Editing a minibinder against an archaeal S-adenosylmethionine decarboxylase proenzyme

The binder covers the face of a beta sheet and an adjoining loop on its target, an archaeal S-adenosylmethionine decarboxylase proenzyme. This surface mixes aromatic rings with polar and charged side chains, and the 64-residue binder lays its second and third helices across it. All structures and outcomes here come from computer prediction, and none has been measured.

Target sequence: MKIEVGIQVISEICGCNPDIISKKEVLGPLLDKIVEEVGLTVLTHRHHQFKPGGVTSFYMLAESHLALHTWPEYGYCALDIFTCGDRNKALEASRRISKVLEAEDVKERVISRGVEEFEQKIKIKKAVTAFH

Starting binder: SRLRELFEENEPRMREYLGDDEDYEFYREMYEHFLKSGNEESIEFFESILFKLEDEIEAEERKN

Predicted starting complex, target first:
């Protein structure tokens, strides 16, 4: 039995609209709205503007994060969401972000962090050590 | 660690380039968060941001 204690969503978001991903004054409010509507609890956040275009957006969540970095010159965005116990919110946020960026293609990896496999490895290591 | 070396090597230049203690503190908070996490995927993500920032700093320095 596997107990999921966290989830990470890593997405390469391609074919994004450059007009949306170039300036924080356009991208920032769109992300803020998604994060709020999905119900993620944000401790602090910031949008940083790169020159001549490109935005890094970071949301510090309780013991987790949501971060997006954009390359308007390639129409490309990298998304990293790590949440503890908010699987459905992480997946929904990822879906809404890709849609608002008008992405043509998304390569998404979902990594589940499980307790049962970790416990088995710990028990095996303890057994080996005990032979001393 | 690689992240620690990358961040510390660029820290003075980042502080001067960003020009706003709030912007610098934002990157420092990210650094501390990712350093604690030990999550390789997130660390690689943050490192790519630092590389882009370094490239922008170098480009700005050439103009001056």

The second helix runs past the target's Arg46, His48, Phe58 and His65, and the third stretches from the target's Ile10 over His69 to Phe50 in the loop. Each step edits the binder and compares the result with the baseline, the best design so far.

Step 1. Glu29, which grazes the target's Thr44 and Met60, changes to Met, and Glu41, which rests on the target's Ile10 and forms a salt bridge with Arg109, changes to His. Predicted binding is improved, and both edits enter the baseline. Met29 settles against the target's Phe58 and Met60, while His41 keeps Ile10 but gives up the salt bridge. Binder Tyr27 gains a hydrogen bond to the target's His48. Methionine plausibly suits this oily patch better than a carboxylate, though either edit could supply the gain.

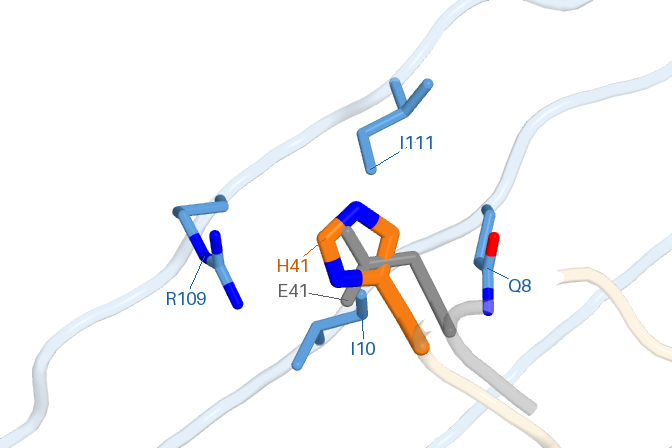
Glu41 to His near the target's Gln8, Ile10, Arg109 and Ile111, with the old side chain gray, the new one orange and target residues blue. Each close-up shows one of several predicted models, with close polar atoms joined by dashes; only those that persist from model to model count as bonds in the text.

Step 2. The edits are Asp23 to Glu and Phe45 to Lys. Asp23 pairs with the target's Arg46, and Phe45 lies over its Ala67, Leu68, His69, Ala78 and Asp80. The variant is expected to be a much weaker binder and is dropped. It cannot be placed reliably on the target. Burying a charge where the ring sat is the likelier cause, although the longer acid may also matter.

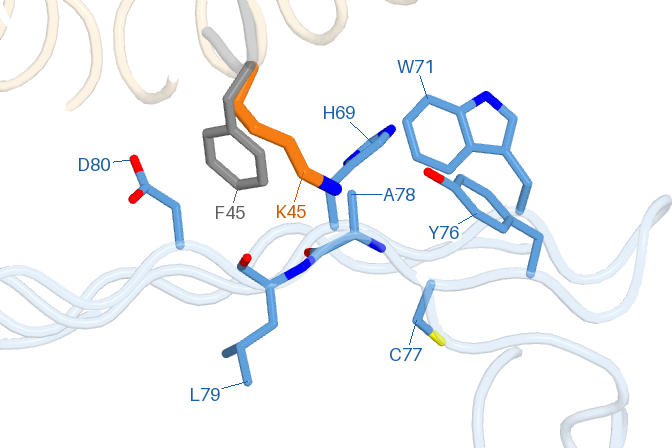
Phe45 to Lys, overlaid on the baseline's pose, near the target's His69, Ala78 and Asp80.

Step 3. Tyr17, lightly touching the target's Lys51, goes to Trp, and Phe45 leaves the same broad patch in a change to Leu. Predicted binding is essentially unchanged, so the baseline stays. Trp17 finds no lasting partner, and Leu45 keeps only the target's His69 and Ala78. Set beside the lysine variant, this suggests that nonpolar character matters more at position 45 than the ring itself.

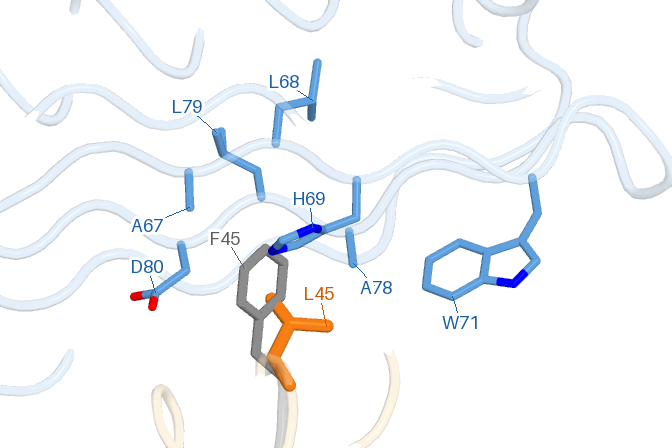
Phe45 to Leu near the target's Ala67, His69, Ala78 and Asp80.

Step 4. This step combines Glu22 to Leu with Lys52 to Pro. Glu22 has no persistent target contact in the baseline. Lys52 lies against the target's Phe50, His69 and Trp71, hydrogen bonds to the Thr70 backbone and pairs with Glu73. Predicted binding is greatly reduced, and neither edit is kept. No dependable binding arrangement emerges. Proline tends to disrupt helices, but this pair cannot show whether it is responsible.

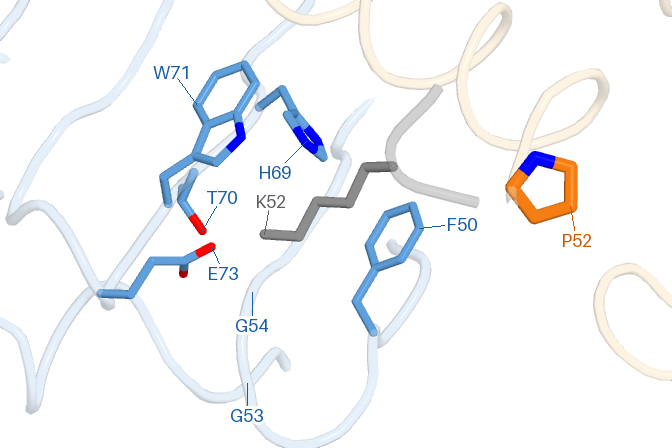
Lys52 to Pro, overlaid on the baseline's pose, near the target's Phe50, His69, Trp71 and Glu73.

Step 5. Glu22 to Leu is now made alone, at a position without a regular target partner. A far weaker binder is expected, again with no reliable placement, and the baseline stands. This edit could therefore account for step 4 without the proline. The baseline's contacts do not explain the loss, although Glu22 pairs with the target's Arg46 in the starting design, so its charge may count.

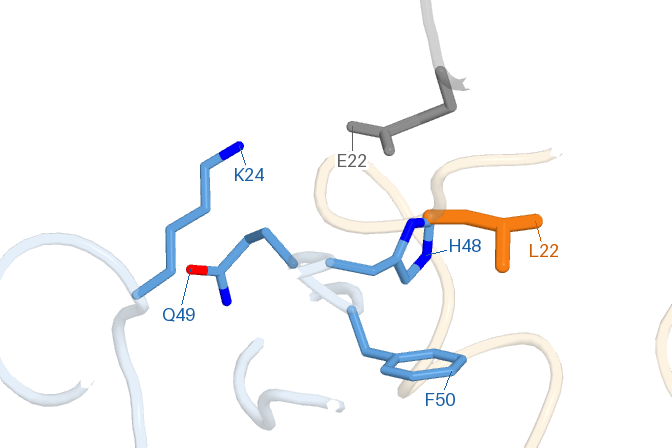
Glu22 to Leu, overlaid on the baseline's pose, near the target's Lys24, His48, Gln49 and Phe50.

Step 6. Leu18, at the fringe of the target's His48, becomes Glu, and Phe26, nestled against the target's Arg46, His48 and Phe58, becomes Tyr. Predicted binding is sharply reduced, and the pair is discarded. The binder's position becomes uncertain. The added hydroxyl may lack room or a partner, or the new charge may unsettle the binder's own fold.

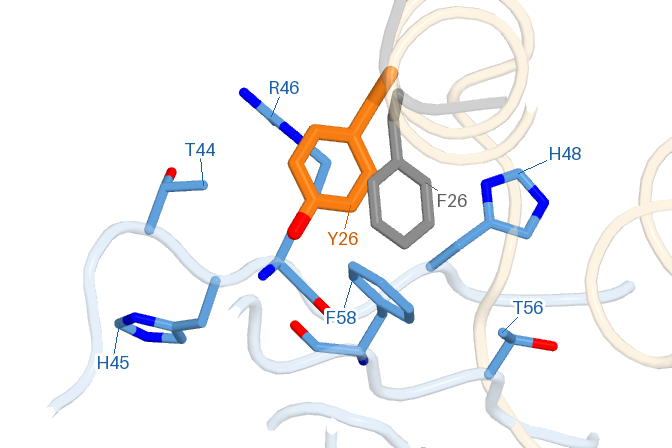
Phe26 to Tyr, overlaid on the baseline's pose, near the target's Arg46, His48 and Phe58.

Step 7. Phe26 to Leu is tried with Lys52 to Trp, altering contacts around the target's Arg46, His48 and Phe58 and around its Phe50, His69 and Trp71. The result is expected to be a much weaker binder and is set aside. Leu26 no longer reaches the target's His48, Trp52 retains only Trp71, and binder Tyr27 loses its hydrogen bond. Too little bulk at one site or too much at the other could be the cause.

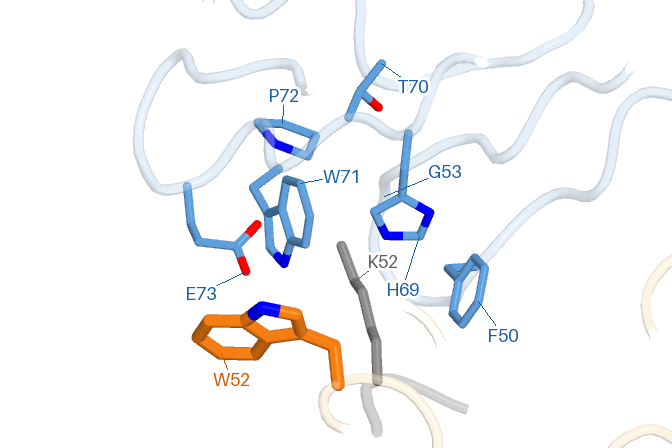
Lys52 to Trp near the target's Phe50, His69, Trp71 and Glu73.

Step 8. Phe34, which leans on the target's Phe58 and His65, shrinks to Val, and Ile49, which covers the target's Thr56 and His69, shrinks to Ala. Predicted binding is reduced, leaving the baseline in place. Val34 falls out of contact, Ala49 meets the target's Phe58 instead of its former partners, and contacts along the second helix shift. Together the smaller side chains probably leave the interface underfilled.

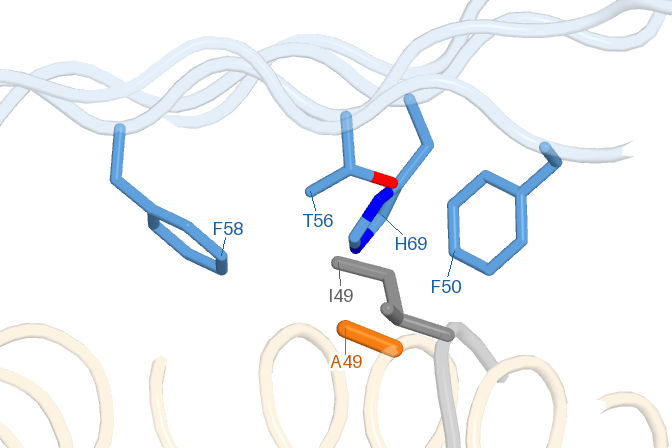
Ile49 to Ala near the target's Phe50, Thr56, Phe58 and His69.

Step 9. Asn39, a loop residue hydrogen bonded to the target's Gln8, changes to Leu, while Ile49, over the target's Thr56 and His69, changes to Val. This variant is expected to be a stronger binder and becomes the baseline. Leu39 trades the hydrogen bond for nonpolar contact with the target's Phe82, and Val49 keeps both neighbors. Binder Ser42 adds a hydrogen bond to the target's His65. Covering Phe82 and trimming position 49 may each help, but their effects are not separated.

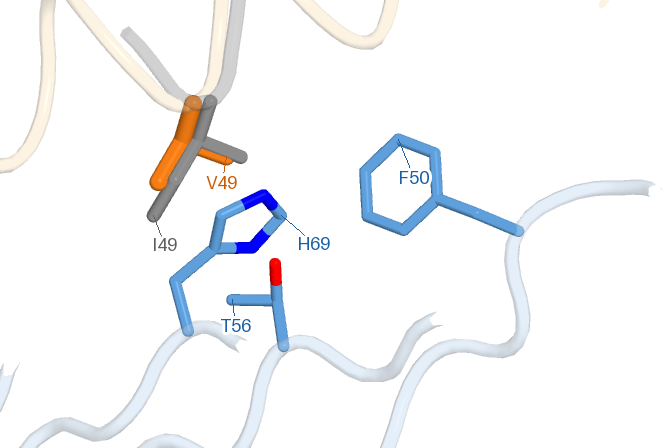
Ile49 to Val near the target's Phe50, Thr56 and His69.

Step 10. Phe34 to Tyr alters the ring beside the target's Phe58 and His65, and Leu53 to Asn replaces the side chain against its Phe50. Predicted binding drops steeply, and both edits are abandoned. The complex takes no trustworthy shape. Each edit adds polarity next to an aromatic ring, perhaps shedding water without gaining a hydrogen bond in return.

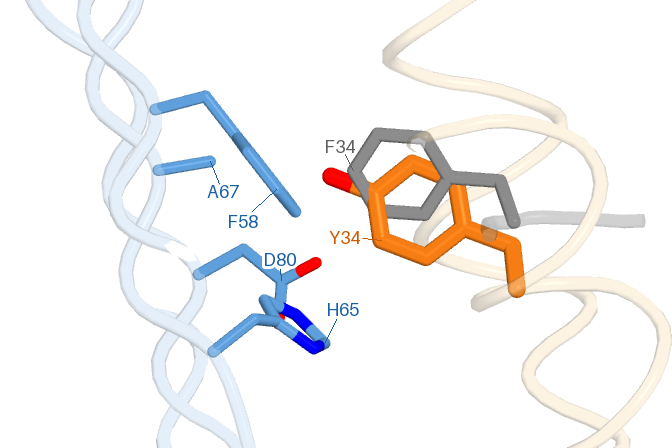
Phe34 to Tyr near the target's Phe58, His65, Ala67 and Asp80.

Step 11. Lys52, now touching the target's Phe50, His69 and Trp71 and paired with Glu73, becomes Arg. Predicted binding is about the same, and lysine remains. Arg52 keeps Phe50 and the salt bridge, loses His69 and Trp71, and hydrogen bonds to the backbone of the target's Gly53. One long cation seems to serve about as well as the other.

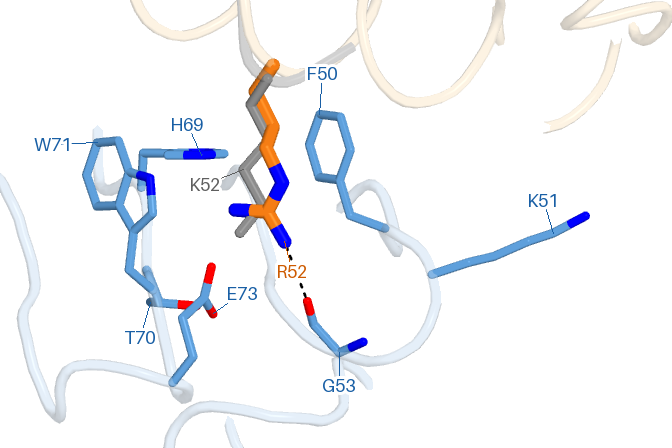
Lys52 to Arg near the target's Phe50, Gly53, Trp71 and Glu73.

Step 12. Leu18, just within reach of the target's His48, goes to Tyr, and Lys36, with no regular target partner, goes to Pro. The expectation is a far weaker binder, so the baseline holds. Contacts at both positions stay much as they were, and distant binder Glu56 slips off the target's Lys51. So small a change explains little; a disturbed binder fold is one possibility.

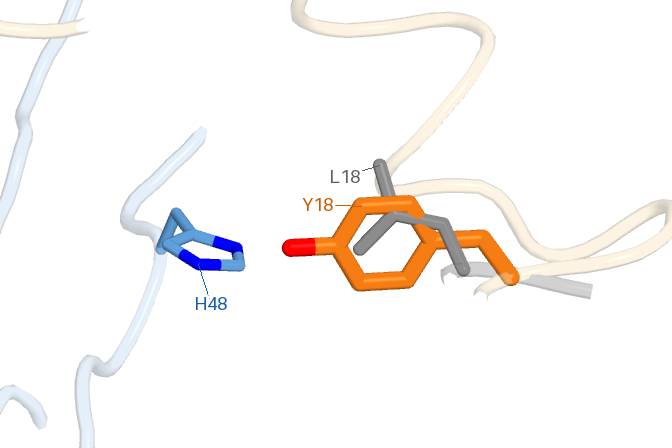
Leu18 to Tyr near the target's His48.

Step 13. Leu39, resting on the target's Phe82, is enlarged to Phe. Predicted binding is reduced, and leucine stays. The ring reaches the target's Gln8 and Arg113 as well as Phe82, but binder Ser42 loses its hydrogen bond to the target's His65. The extra bulk may nudge the binder out of position, so touching more residues need not mean fitting better.

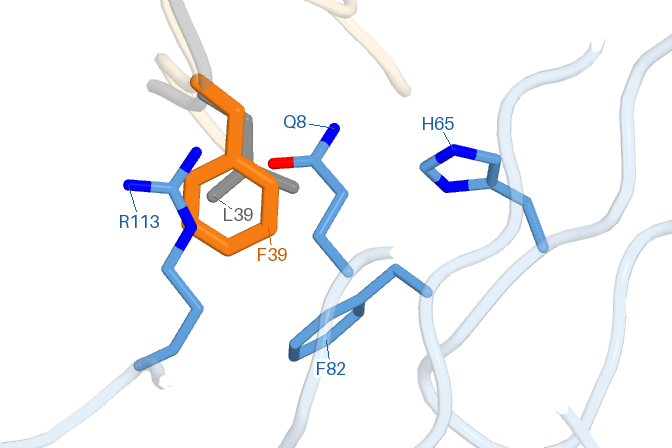
Leu39 to Phe near the target's Gln8, His65, Phe82 and Arg113.

Step 14. Leu18 to Ala shortens the side chain skimming the target's His48, and Ser48 to Glu changes the binder residue against the target's Trp71. The variant is expected to be a much weaker binder and is not retained. Ala18 loses touch with the target, and Glu48 only brushes Trp71. A carboxylate may sit poorly by that ring. However, every variant lacking Leu18 has fared badly, always with a second edit, so that leucine may support the binder's fold.

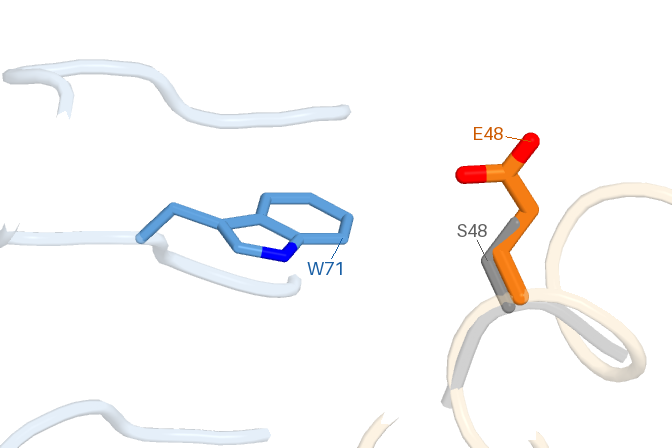
Ser48 to Glu near the target's Trp71.

Step 15. Asp23 changes to Tyr and Tyr27 to Val. Both touch the target's His48, to which Tyr27 hydrogen bonds, and Asp23 also forms a salt bridge with the target's Arg46. Predicted binding is heavily reduced, and the baseline is kept. No convincing docked arrangement is found. The new side chains can supply neither the negative charge nor the hydroxyl at position 27, and either loss could matter.

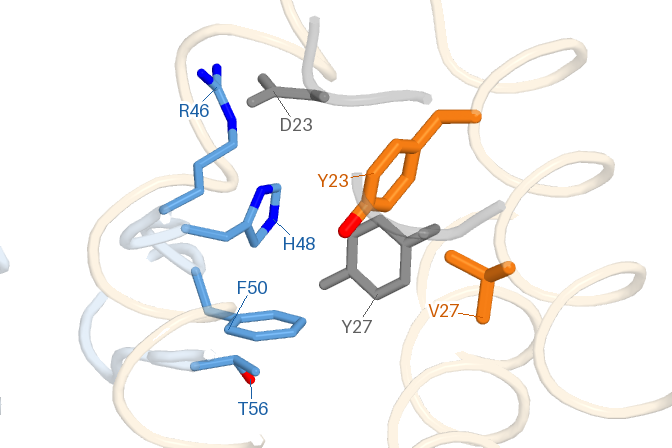
Asp23 to Tyr and Tyr27 to Val, overlaid on the baseline's pose, near the target's Arg46, His48, Phe50 and Thr56.

Step 16. Phe34, beside the target's Phe58 and His65, becomes Met. A weaker binder is expected, so phenylalanine remains. Met34 touches the same residues, while binder Lys52 parts from the target's Trp71. A flat, rigid, nonpolar ring probably fits here better than a flexible chain, which is also consistent with the valine and tyrosine variants.

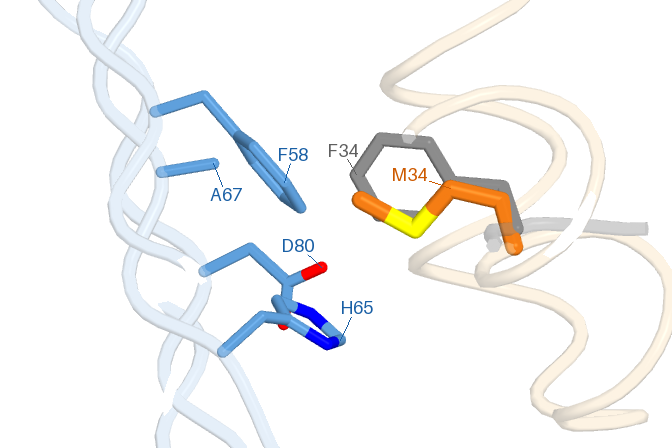
Phe34 to Met near the target's Phe58, His65, Ala67 and Asp80.

Step 17. Val49, seated on the target's Thr56 and His69, changes to Leu. Predicted binding is greatly reduced, and valine is retained. Leu49 keeps Thr56 but exchanges His69 for the target's Phe50, and binder Glu56 loses contact with the target's Lys51. Since isoleucine and valine both reach His69, this site seems to prefer a side chain that branches next to the backbone.

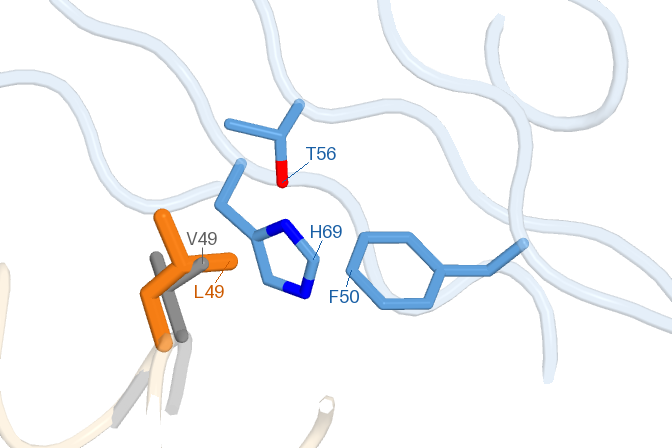
Val49 to Leu near the target's Phe50, Thr56 and His69.

Step 18. Lys52 to Ala removes the long side chain that lies along the target's Phe50, His69 and Trp71 and pairs with Glu73. Predicted binding is improved, and the edit joins the baseline. Ala52 only skims Phe50 and His69, so added contact does not explain the gain. Alanine favors helices and avoids confining a flexible, charged chain, benefits that may outweigh the salt bridge. Arginine, also long and charged, would share those costs.

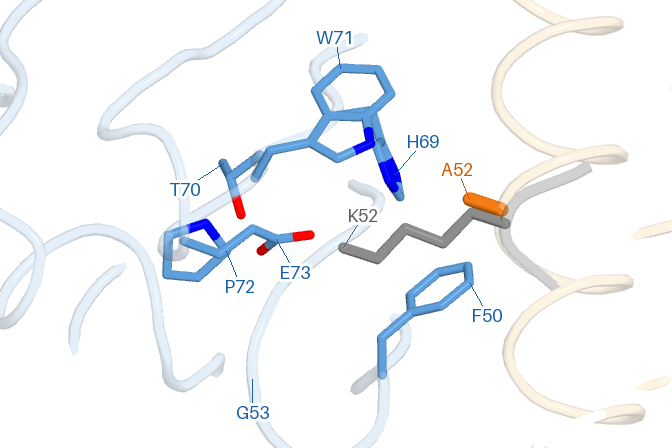
Lys52 to Ala near the target's Phe50, His69, Trp71 and Glu73.

The best design overall carries Glu29 to Met, Asn39 to Leu, Glu41 to His, Ile49 to Val and Lys52 to Ala. It is expected to be a much stronger binder than the starting design, and its interface is modelled with confidence.

Final binder: SRLRELFEENEPRMREYLGDDEDYEFYRMMYEHFLKSGLEHSIEFFESVLFALEDEIEAEERKN

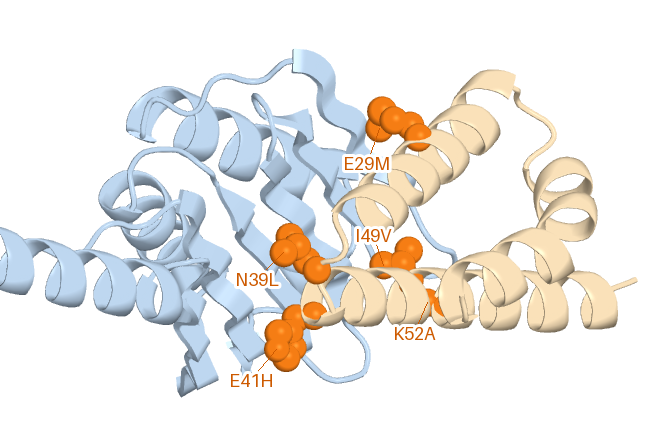
The whole final complex, with the target pale blue, the binder pale orange and side chains that differ from the start as orange spheres.

Against this target, the predictions favor nonpolar cover for the sheet with polar anchors around it. Binder Phe26, Met29, Met30, His33 and Phe34 surround the target's Phe58, with phenylalanine preferred to methionine at position 34. Near the target's Ala78, position 45 appears to accept Phe or Leu. Compact, branched Val49 suits the target's Thr56 and His69, medium-sized Leu39 suits its Phe82, and binder Leu53 covers its Phe50. Position 52 does best with a small alanine.

Among the polar residues, the favored design keeps Glu22 and Asp23 paired with the target's Arg46, Tyr27 hydrogen bonded to its His48, and Ser42 hydrogen bonded to its Gln8, His65 and Asp80. Of these, only Glu22 is tested alone. Salt bridges from binder positions 41 and 52 appear dispensable.

The predictions argue most directly against leucine at binder positions 22 and 49, methionine at 34 and phenylalanine at 39. Paired edits also suggest caution about placing charge at 45 or 48, adding polarity at 26, 34 or 53, replacing Leu18, or putting proline in a helix.